The target was a DUF4288 domain-containing protein from the Terrabacteria group.

Target sequence: MTVDSSHTQETSFYIAVVLFESSSTTNDRPLYEECFILIQANSLEEAREKALLYSRQQECSYQNQYNDTITWTCKQIIDVNSVLYDDFSNVTEIYARHFRNYAAYCQFEPLLSGEEL

Starting nanobody (both chains numbered sequentially): QVQLQESGGGLVQAGGSLRLSCAASGRTFSIYADGWFRQAPGKEREFVAAVDSLDGDTYNADSVKGRFTISRDNAKNTVSLQMNSLKPEDTAVYYCAAGLSFRPNRGRYPYWGQGTQVTVSS

Structure prediction before any mutation:
């Protein structure tokens, strides 16, 4: 185990999974965007703070061609954790999730003939 | 790999119109917005307009609202910018861009074309 000054100044990489939701005065089918965000921080606590700050900074509003106001908000921060590997070489696994219900996943995932956007 | 190529630029008199086109190839399911940006000499590149790939909702920068219209033709895989009532201050290189977000005014646009010059003379 090494305890040197580079460790106290050294940052680590974290991944945040953040869900954004759109809303409109005339559209009752919100759109969702799941973002996978790489964060450099000195601790998990700092990474969570950065994820929250980034999520709020990404919130926005604009008017579409029909003069409806479209508002994007952070719906949920799903996860913030250390990356699996931070040696960003040729092939680097950063994040993984586990589940058992494959049928539900297929119904969700549009690339597996799931719900169309 | 996403590749974008602009066309339709040129010289036009103030008050005139011009239509820019952007041909795209190599699009993936992760491209959710198409946009136009512009850069005048000595200025930062600025957002002009965007369209989302799902609902076709559009957003224009205030400086071009009412004058420019972005549209997308999914069959031809092209994005167009109709520019009406052109002013000398619209003179710039116009860039087509493709982004990974349904948030067009905050979209993340990793893919860019080479740009096409638009010059508006008085």
């Amino acid at each position: 185990m090494t305890v040197d000054s580079s460790h106290t100044q050294e940052t680590s990489f974290y991944i945040a999974v953040v869900l954004f939701e759109s809303s409109s005065t005339t559209n009752d089918r919100p759109l969702y965007e799941e973002c996978f965000i790489l964060i450099q921080a000195n601790s998990l606590e700092e990474a969570r703070e950065k994820a929250l700050l980034y999520s709020r900074q990404q919130e926005c509003s604009y008017q579409n061609q029909y003069n409806d106001t479209i508002t994007w908000t952070c719906k949920q921060i799903i996860d913030v954790n250390s990356v699996l590997y931070d040696d960003f070489s040729n092939v680097t696994e950063i994040y993984a999730r586990h589940f058992r219900n494959y049928a539900a996943y297929c119904q969700f995932e549009p690339l597996l003939s799931g719900e169309e956007l | 790999q996403v590749q974008l190529q602009e066309s339709g630029g040129g010289l036009v008199q103030a008050g005139g119109s011009l239509r820019l086109s952007c041909a795209a190839s190599g699009r993936t399911f992760s491209i959710y917005a198409d946009g136009w940006f512009r850069q005048a000499p000595g200025k930062e590149r600025e957002f002009v307009a965007a369209v989302d790939s799902l609902d076709g909702d559009t957003y224009n920068a205030d400086s071009v609202k009412g004058r420019f219209t972005i549209s997308r033709d999914n069959a031809k895989n092209t994005v167009s910018l109709q520019m009406n009532s052109l002013k000398p201050e619209d003179t710039a290189v116009y860039y087509c861009a493709a982004g990974l977000s349904f948030r067009p005014n905050r979209g993340r646009y990793p893919y860019w074309g080479q740009g096409t010059q638009v010059t508006v003379s008085s």

All structures and outcomes here were predicted by computation, and none was measured.

## Mutant 1: D57->H

D57->H came out behind the starting design, the initial reference, in the prediction. In CDR2, D57 had rested against target N64 and hydrogen-bonded to it. The bulkier histidine may have fitted poorly there, but the mutant could not be placed reliably.

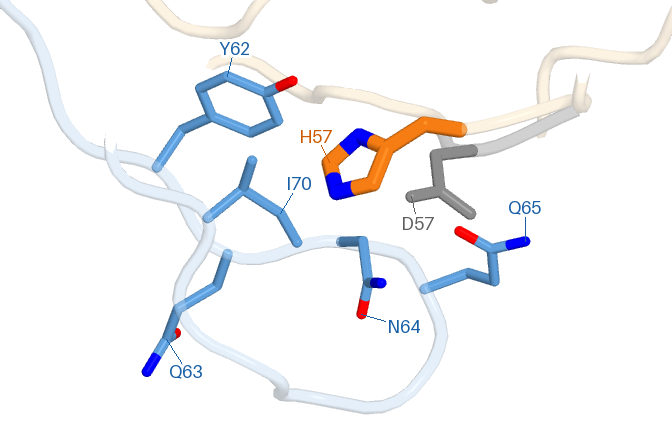
D57->H laid onto the reference pose near target N64 and Q65, with the old side chain gray, the new one orange and target residues blue. Throughout, dashed lines are the polar contacts of just the one model drawn; the text counts only contacts that most of the models share.

## Mutant 2: L54->S/G56->K/T58->Y

Predicted binding was reduced by L54->S/G56->K/T58->Y, all in CDR2. L54 had made nonpolar contact with target L31 and L117, while G56 grazed target Q65 and the T58 backbone hydrogen-bonded to it. Serine offers less hydrophobic surface, and the other two substitutions added bulk, but no dependable pose emerged and their effects could not be separated.

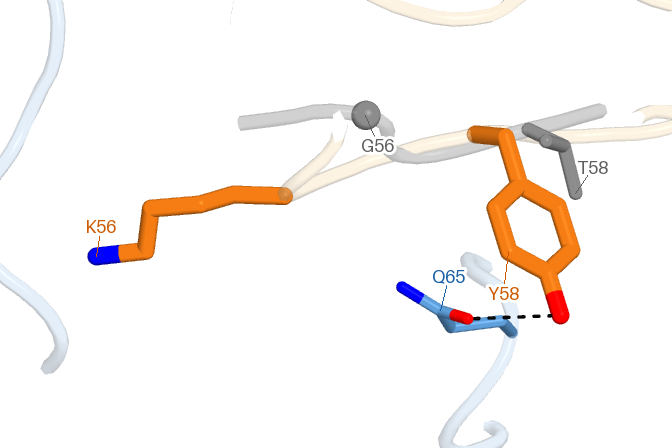
T58->Y and G56->K near target Q65.

## Mutant 3: Y32->L/D57->Y/R103->L

With Y32->L/D57->Y/R103->L, the modelled interaction got weaker. Y32 in CDR1 had leaned on target L117, and D57 had bonded to target N64. R103 in CDR3 had formed a salt bridge with target E33, hydrogen-bonded to target Q58 and lain against target C60 and W72. Leucine cannot supply those polar bonds, a plausible cost, though the pose was uncertain and the blame may be shared.

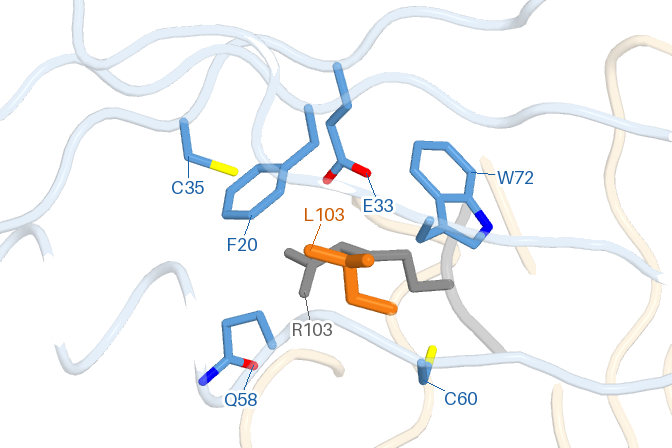
R103->L among target E33, Q58, C60 and W72.

## Mutant 4: D55->H

D55->H left predicted binding essentially unchanged. Neither residue kept a lasting contact with the target, which probably explains why this CDR2 position could give up its negative charge. The reference stayed as it was.

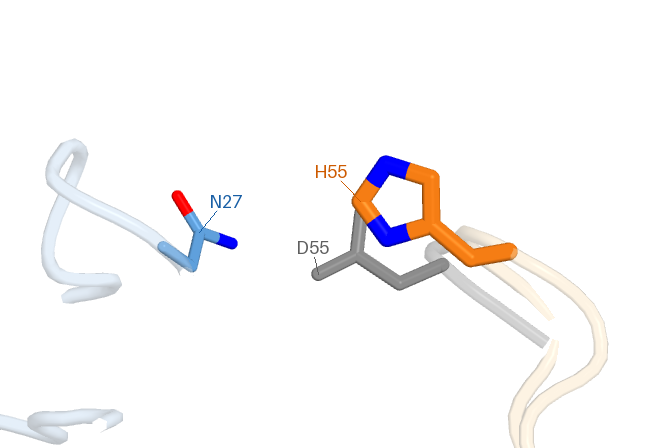
D55->H with target N27.

## Mutant 5: Y32->F

Y32->F came out about level with the reference in the prediction and was not kept. Removing the hydroxyl cost this CDR1 residue its contact with target L117, and binder F102 lost touch with target W72. Neither contact seemed essential.

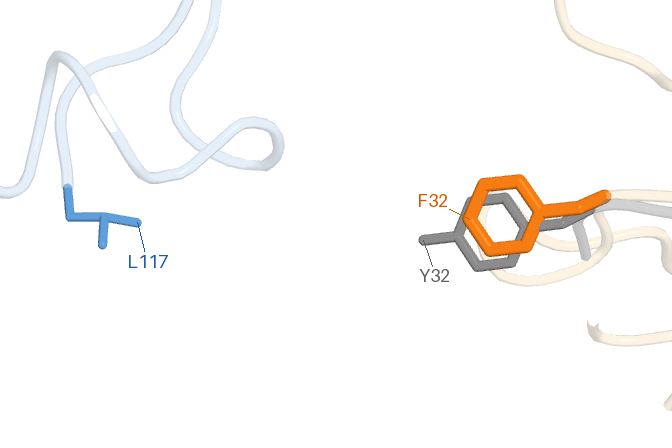
Y32->F near target L117.

## Mutant 6: P104->L/N105->L/G107->N

P104->L/N105->L/G107->N, all in CDR3, was predicted to strengthen binding greatly and became the reference. L104 lay against target Y62, as the proline had. Where N105 had only brushed target C60, L105 settled against both target C60 and Q58. N107 gave a previously unengaged position hydrogen bonds to target Y54 and Q58.

The added nonpolar contact and amide bonding apparently outweighed two lost contacts, binder F29 with target L111 and binder F102 with target W72. This mutant alone could not divide the credit.

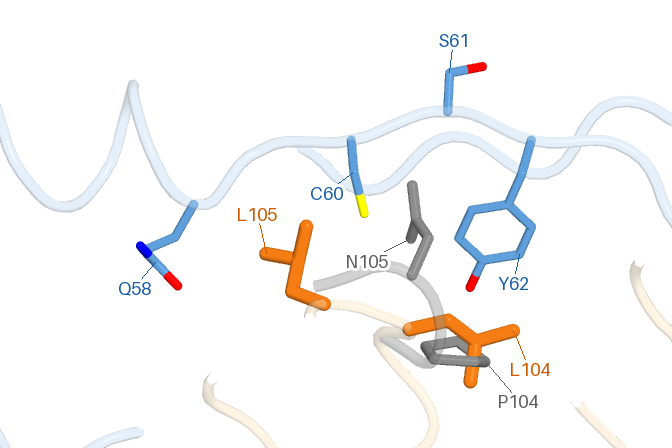
N105->L and P104->L beside target Q58, C60 and Y62.

## Mutant 7: Y32->L/S101->A/R103->W

Y32->L/S101->A/R103->W fell far behind in the prediction. Y32 had no stable contact in the new reference, but S101 hydrogen-bonded to target E33, and R103 paired with the same carboxylate while lying among target F20, C60 and W72. Removing both the hydroxyl and the positive charge probably left E33 poorly satisfied, although no trustworthy pose was available to show it.

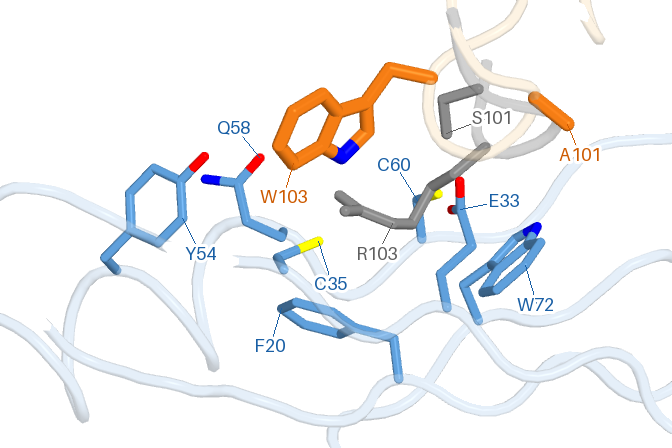
R103->W and S101->A around target F20, E33, C60 and W72.

## Mutant 8: R108->L

R108->L was expected to make little difference to affinity and was not adopted. This CDR3 arginine had formed a second salt bridge to target E33, whereas leucine merely skimmed target Y54 and Q58. Binder F102 gained a backbone hydrogen bond to target E33 and contact with target W72, which may have compensated. A salt bridge in a model is not necessarily indispensable.

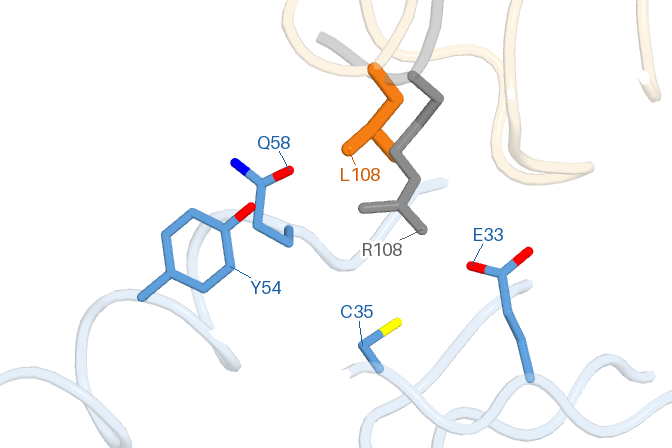
R108->L near target E33, Y54 and Q58.

## Mutant 9: R103->H

R103->H was predicted to weaken binding. Histidine still touched target W72, but lost the salt bridge to target E33, the hydrogen bond to the target Q58 backbone and the contacts with target F20 and C60. CDR2 also rearranged its contacts around target N64 and Q65. Shorter and mostly neutral, histidine presumably lacked the reach and charge this site favored.

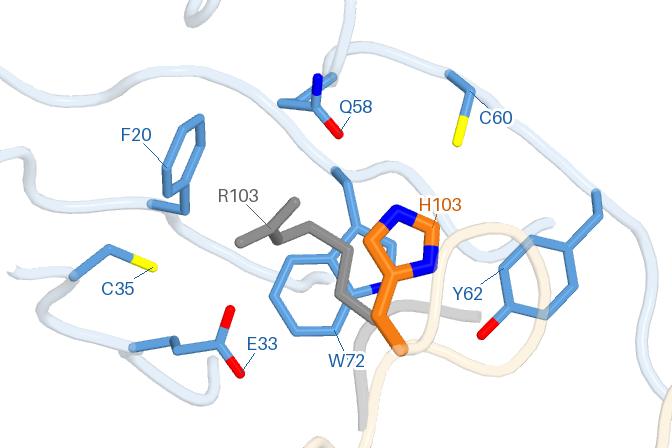
R103->H among target F20, E33, Q58, C60 and W72.

## Mutant 10: L54->F/R103->G/L105->R

The modelled interaction became much weaker with L54->F/R103->G/L105->R, and the binder's placement was unreliable. Glycine stripped away the whole R103 side chain, arginine put a charge where L105 had covered target Q58 and C60, and phenylalanine enlarged the residue facing target L117. Losing R103 was a likely contributor, given mutant 9, but was not isolated here.

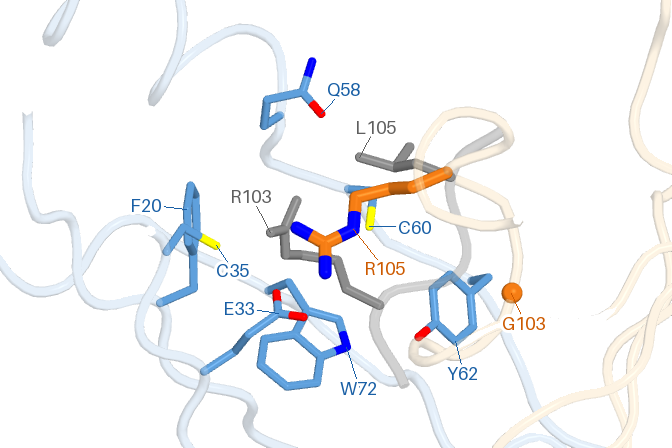
R103->G and L105->R laid onto the reference pose near target E33, Q58, C60 and W72.

## Mutant 11: D57->S

Predicted binding was about the same after D57->S, so aspartate stayed. D57 had hydrogen-bonded to target N64 and Q65, which serine only grazed. Those bonds evidently added little, suggesting that histidine's size mattered more in mutant 1 than the loss of aspartate, though the two references differed.

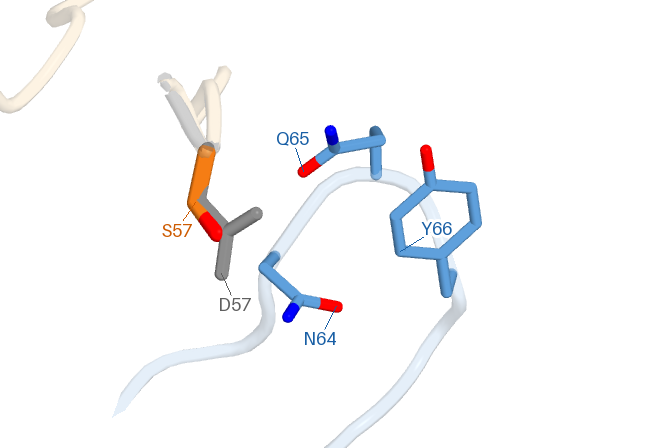
D57->S beside target N64, Q65 and Y66.

## Mutant 12: T58->Q/F102->W/L105->V

T58->Q/F102->W/L105->V was expected to reduce affinity. Binder Q58 retained the backbone bonds to target Q65 and added contact with it, and W102 preserved the interactions with target L31 and Y62. The shorter V105 reached target C60 but no longer target Q58, and binder R103 shifted from target C60 toward E33. Thinner coverage of this patch could explain the decline, although valine was not tested alone.

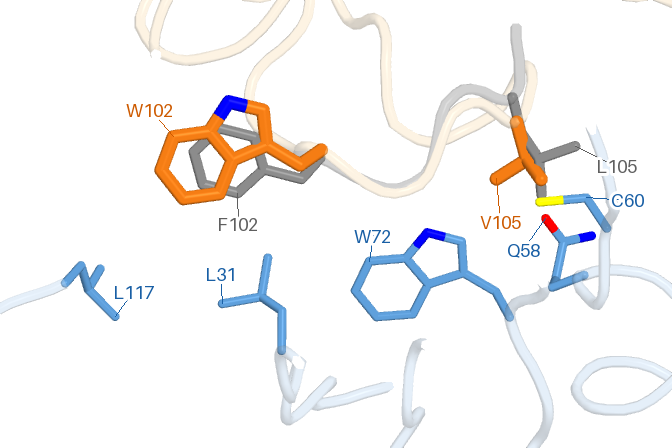
F102->W and L105->V with target L31, Q58, C60 and W72.

## Mutant 13: Y32->K

Y32->K came out ahead in the prediction and became the reference. Neither tyrosine nor lysine held a steady target contact, so the contacts at this position did not explain the gain. In CDR3, R103 gained close contact with target E33, and the L104 backbone formed a hydrogen bond to target Y62. An indirect effect on that loop, or attraction to the acidic target, was possible.

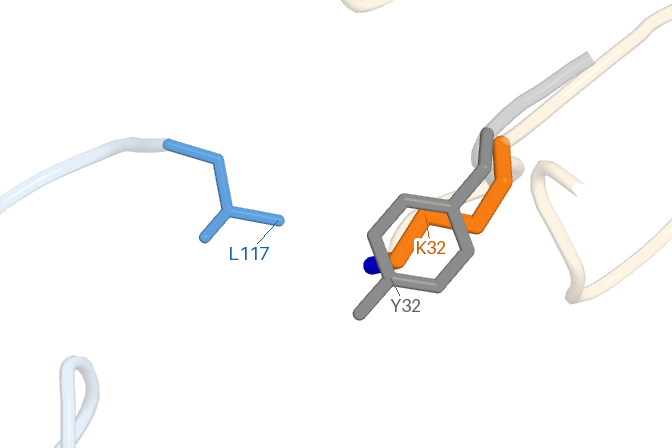
Y32->K near target L117.

## Mutant 14: L104->P

L104->P, a return to the starting residue, sharply reduced predicted binding. Proline still touched target Y62, but the backbone hydrogen bonds to Y62 from binder positions 102 and 104 disappeared, and R103 sat less snugly against target E33. Proline has no backbone NH and restricts loop shape, either of which could have hurt. The reversal suggested that leucine had contributed to the gain in mutant 6.

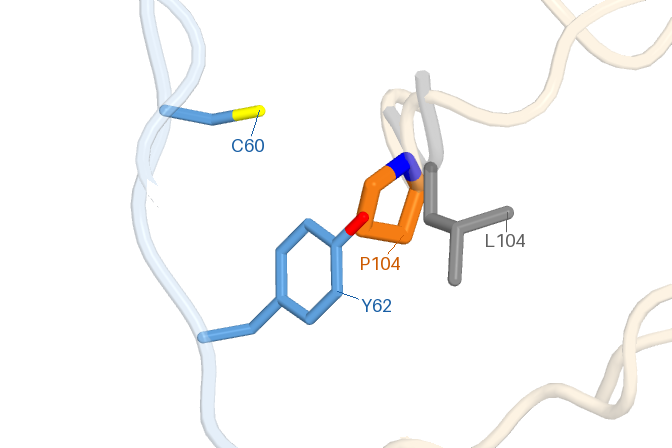
L104->P beside target C60 and Y62.

## Mutant 15: Y59->L

Y59->L was predicted to weaken binding severely. The CDR2 tyrosine had spanned target Y62 and N64, while leucine reached only Y62. Binder D57 also lost its hold on target Q65, and binder framework residue K65 lost its hydrogen bond to target Q63. The broad ring probably helped seat this side of the nanobody along the target strand.

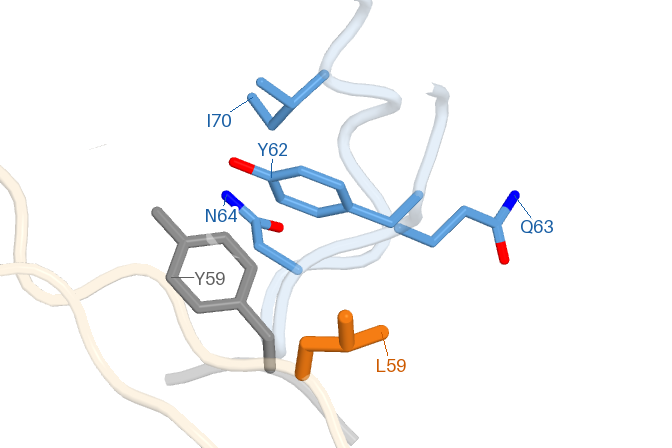
Y59->L against target Y62, Q63 and N64.

## Mutant 16: F102->L/R106->E/Y109->F

The modelled interaction was neither clearly stronger nor weaker with F102->L/R106->E/Y109->F, and the reference was retained. L102 kept the contact with target L31 and the backbone bond to target Y62, adding another to target W72. CDR3 positions 106 and 109 stayed clear of the target, even with the charge reversal.

Elsewhere, binder N60 gained a backbone bond to target Q63 as binder K65 lost its bond there. The two contacts gained in mutant 13 also vanished, so they were apparently not decisive on their own.

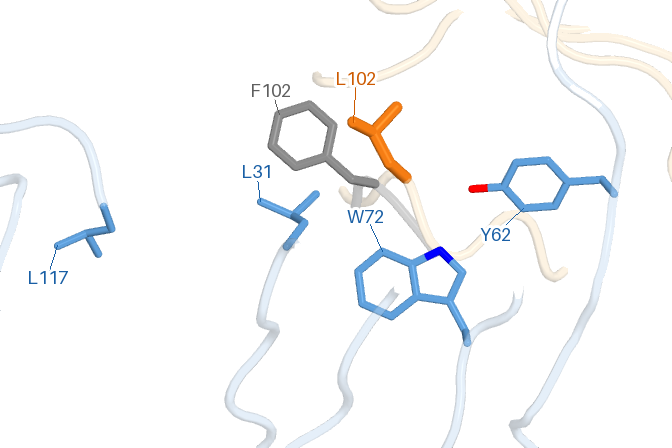
F102->L among target L31, Y62, W72 and L117.

## Mutant 17: N107->P

N107->P was expected to reduce affinity substantially. Proline made no lasting contact where asparagine had hydrogen-bonded to target Y54 and Q58. Binder R103 and L104 also lost their bonds to target Q58's backbone and target Y62, respectively, and new contacts with target Q58, Q63 and W72 did not make up for the changes. Both the missing amide and a distorted CDR3 were plausible causes.

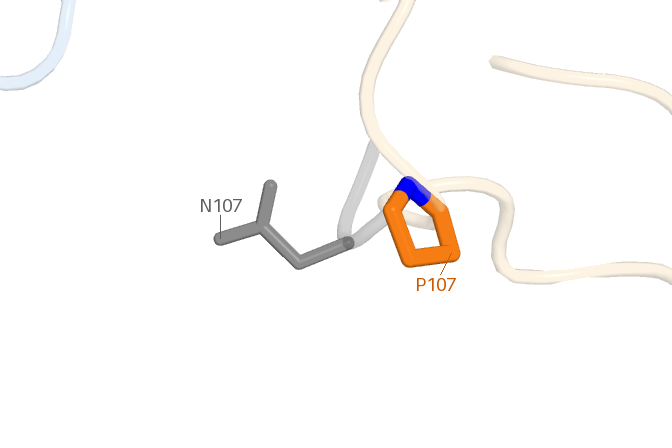
N107->P, with the old binder laid onto the new pose and no target residue close enough to draw.

## Mutant 18: S101->G

S101->G came out far behind in the prediction. The serine's hydrogen bond to target E33 gave way to a glancing contact, and binder L104 lost its backbone bond to target Y62, though R103 gained a bond to target Q58. The hydroxyl probably helped fix CDR3 against E33, and glycine's flexibility may have added to the cost.

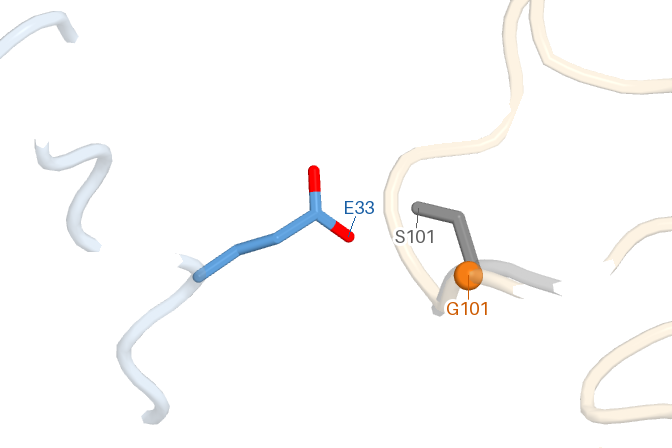
S101->G beside target E33.

## The resulting design

The best design was mutant 13, carrying Y32->K/P104->L/N105->L/G107->N. It came out far ahead of the starting nanobody in the prediction, with moderate confidence in the modelled interface.

Final sequence: QVQLQESGGGLVQAGGSLRLSCAASGRTFSIKADGWFRQAPGKEREFVAAVDSLDGDTYNADSVKGRFTISRDNAKNTVSLQMNSLKPEDTAVYYCAAGLSFRLLRNRYPYWGQGTQVTVSS

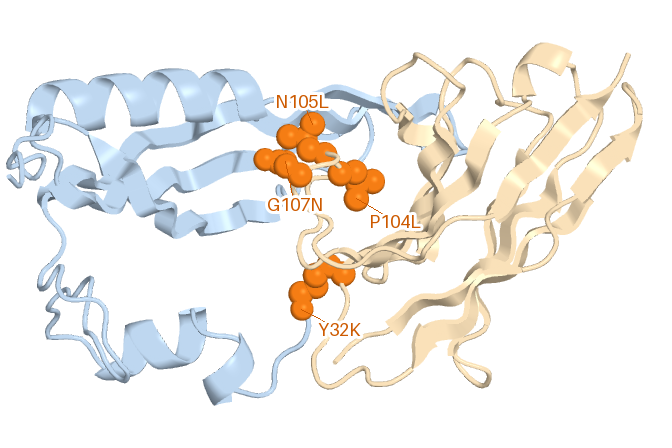
The whole final complex, with the target pale blue, the binder pale orange and side chains that differ from the start as orange spheres.

## What the target wants from a binder

The predictions favored an interface carried mainly by CDR3. Target E33 was best met by a small hydrogen-bonding serine at binder position 101 and a long, charged arginine at 103 that also lay against target F20 and W72. Leucine suited 104, against target Y62, and asparagine suited 107, bonding to target Y54 and Q58. Leucine at 105 covered target Q58 and C60, though it was never tested alone. Outside CDR3, the predictions favored tyrosine at 59, spanning target Y62 and N64, and lysine at 32, for reasons that remained unclear.

Binder positions 55 and 108 tolerated the substitutions tried, as did 102, 106 and 109 together, and 57 accepted serine. The changes to avoid, as predicted, were proline at 104 or 107, glycine at 101, replacement of R103, leucine at 59 and histidine at 57.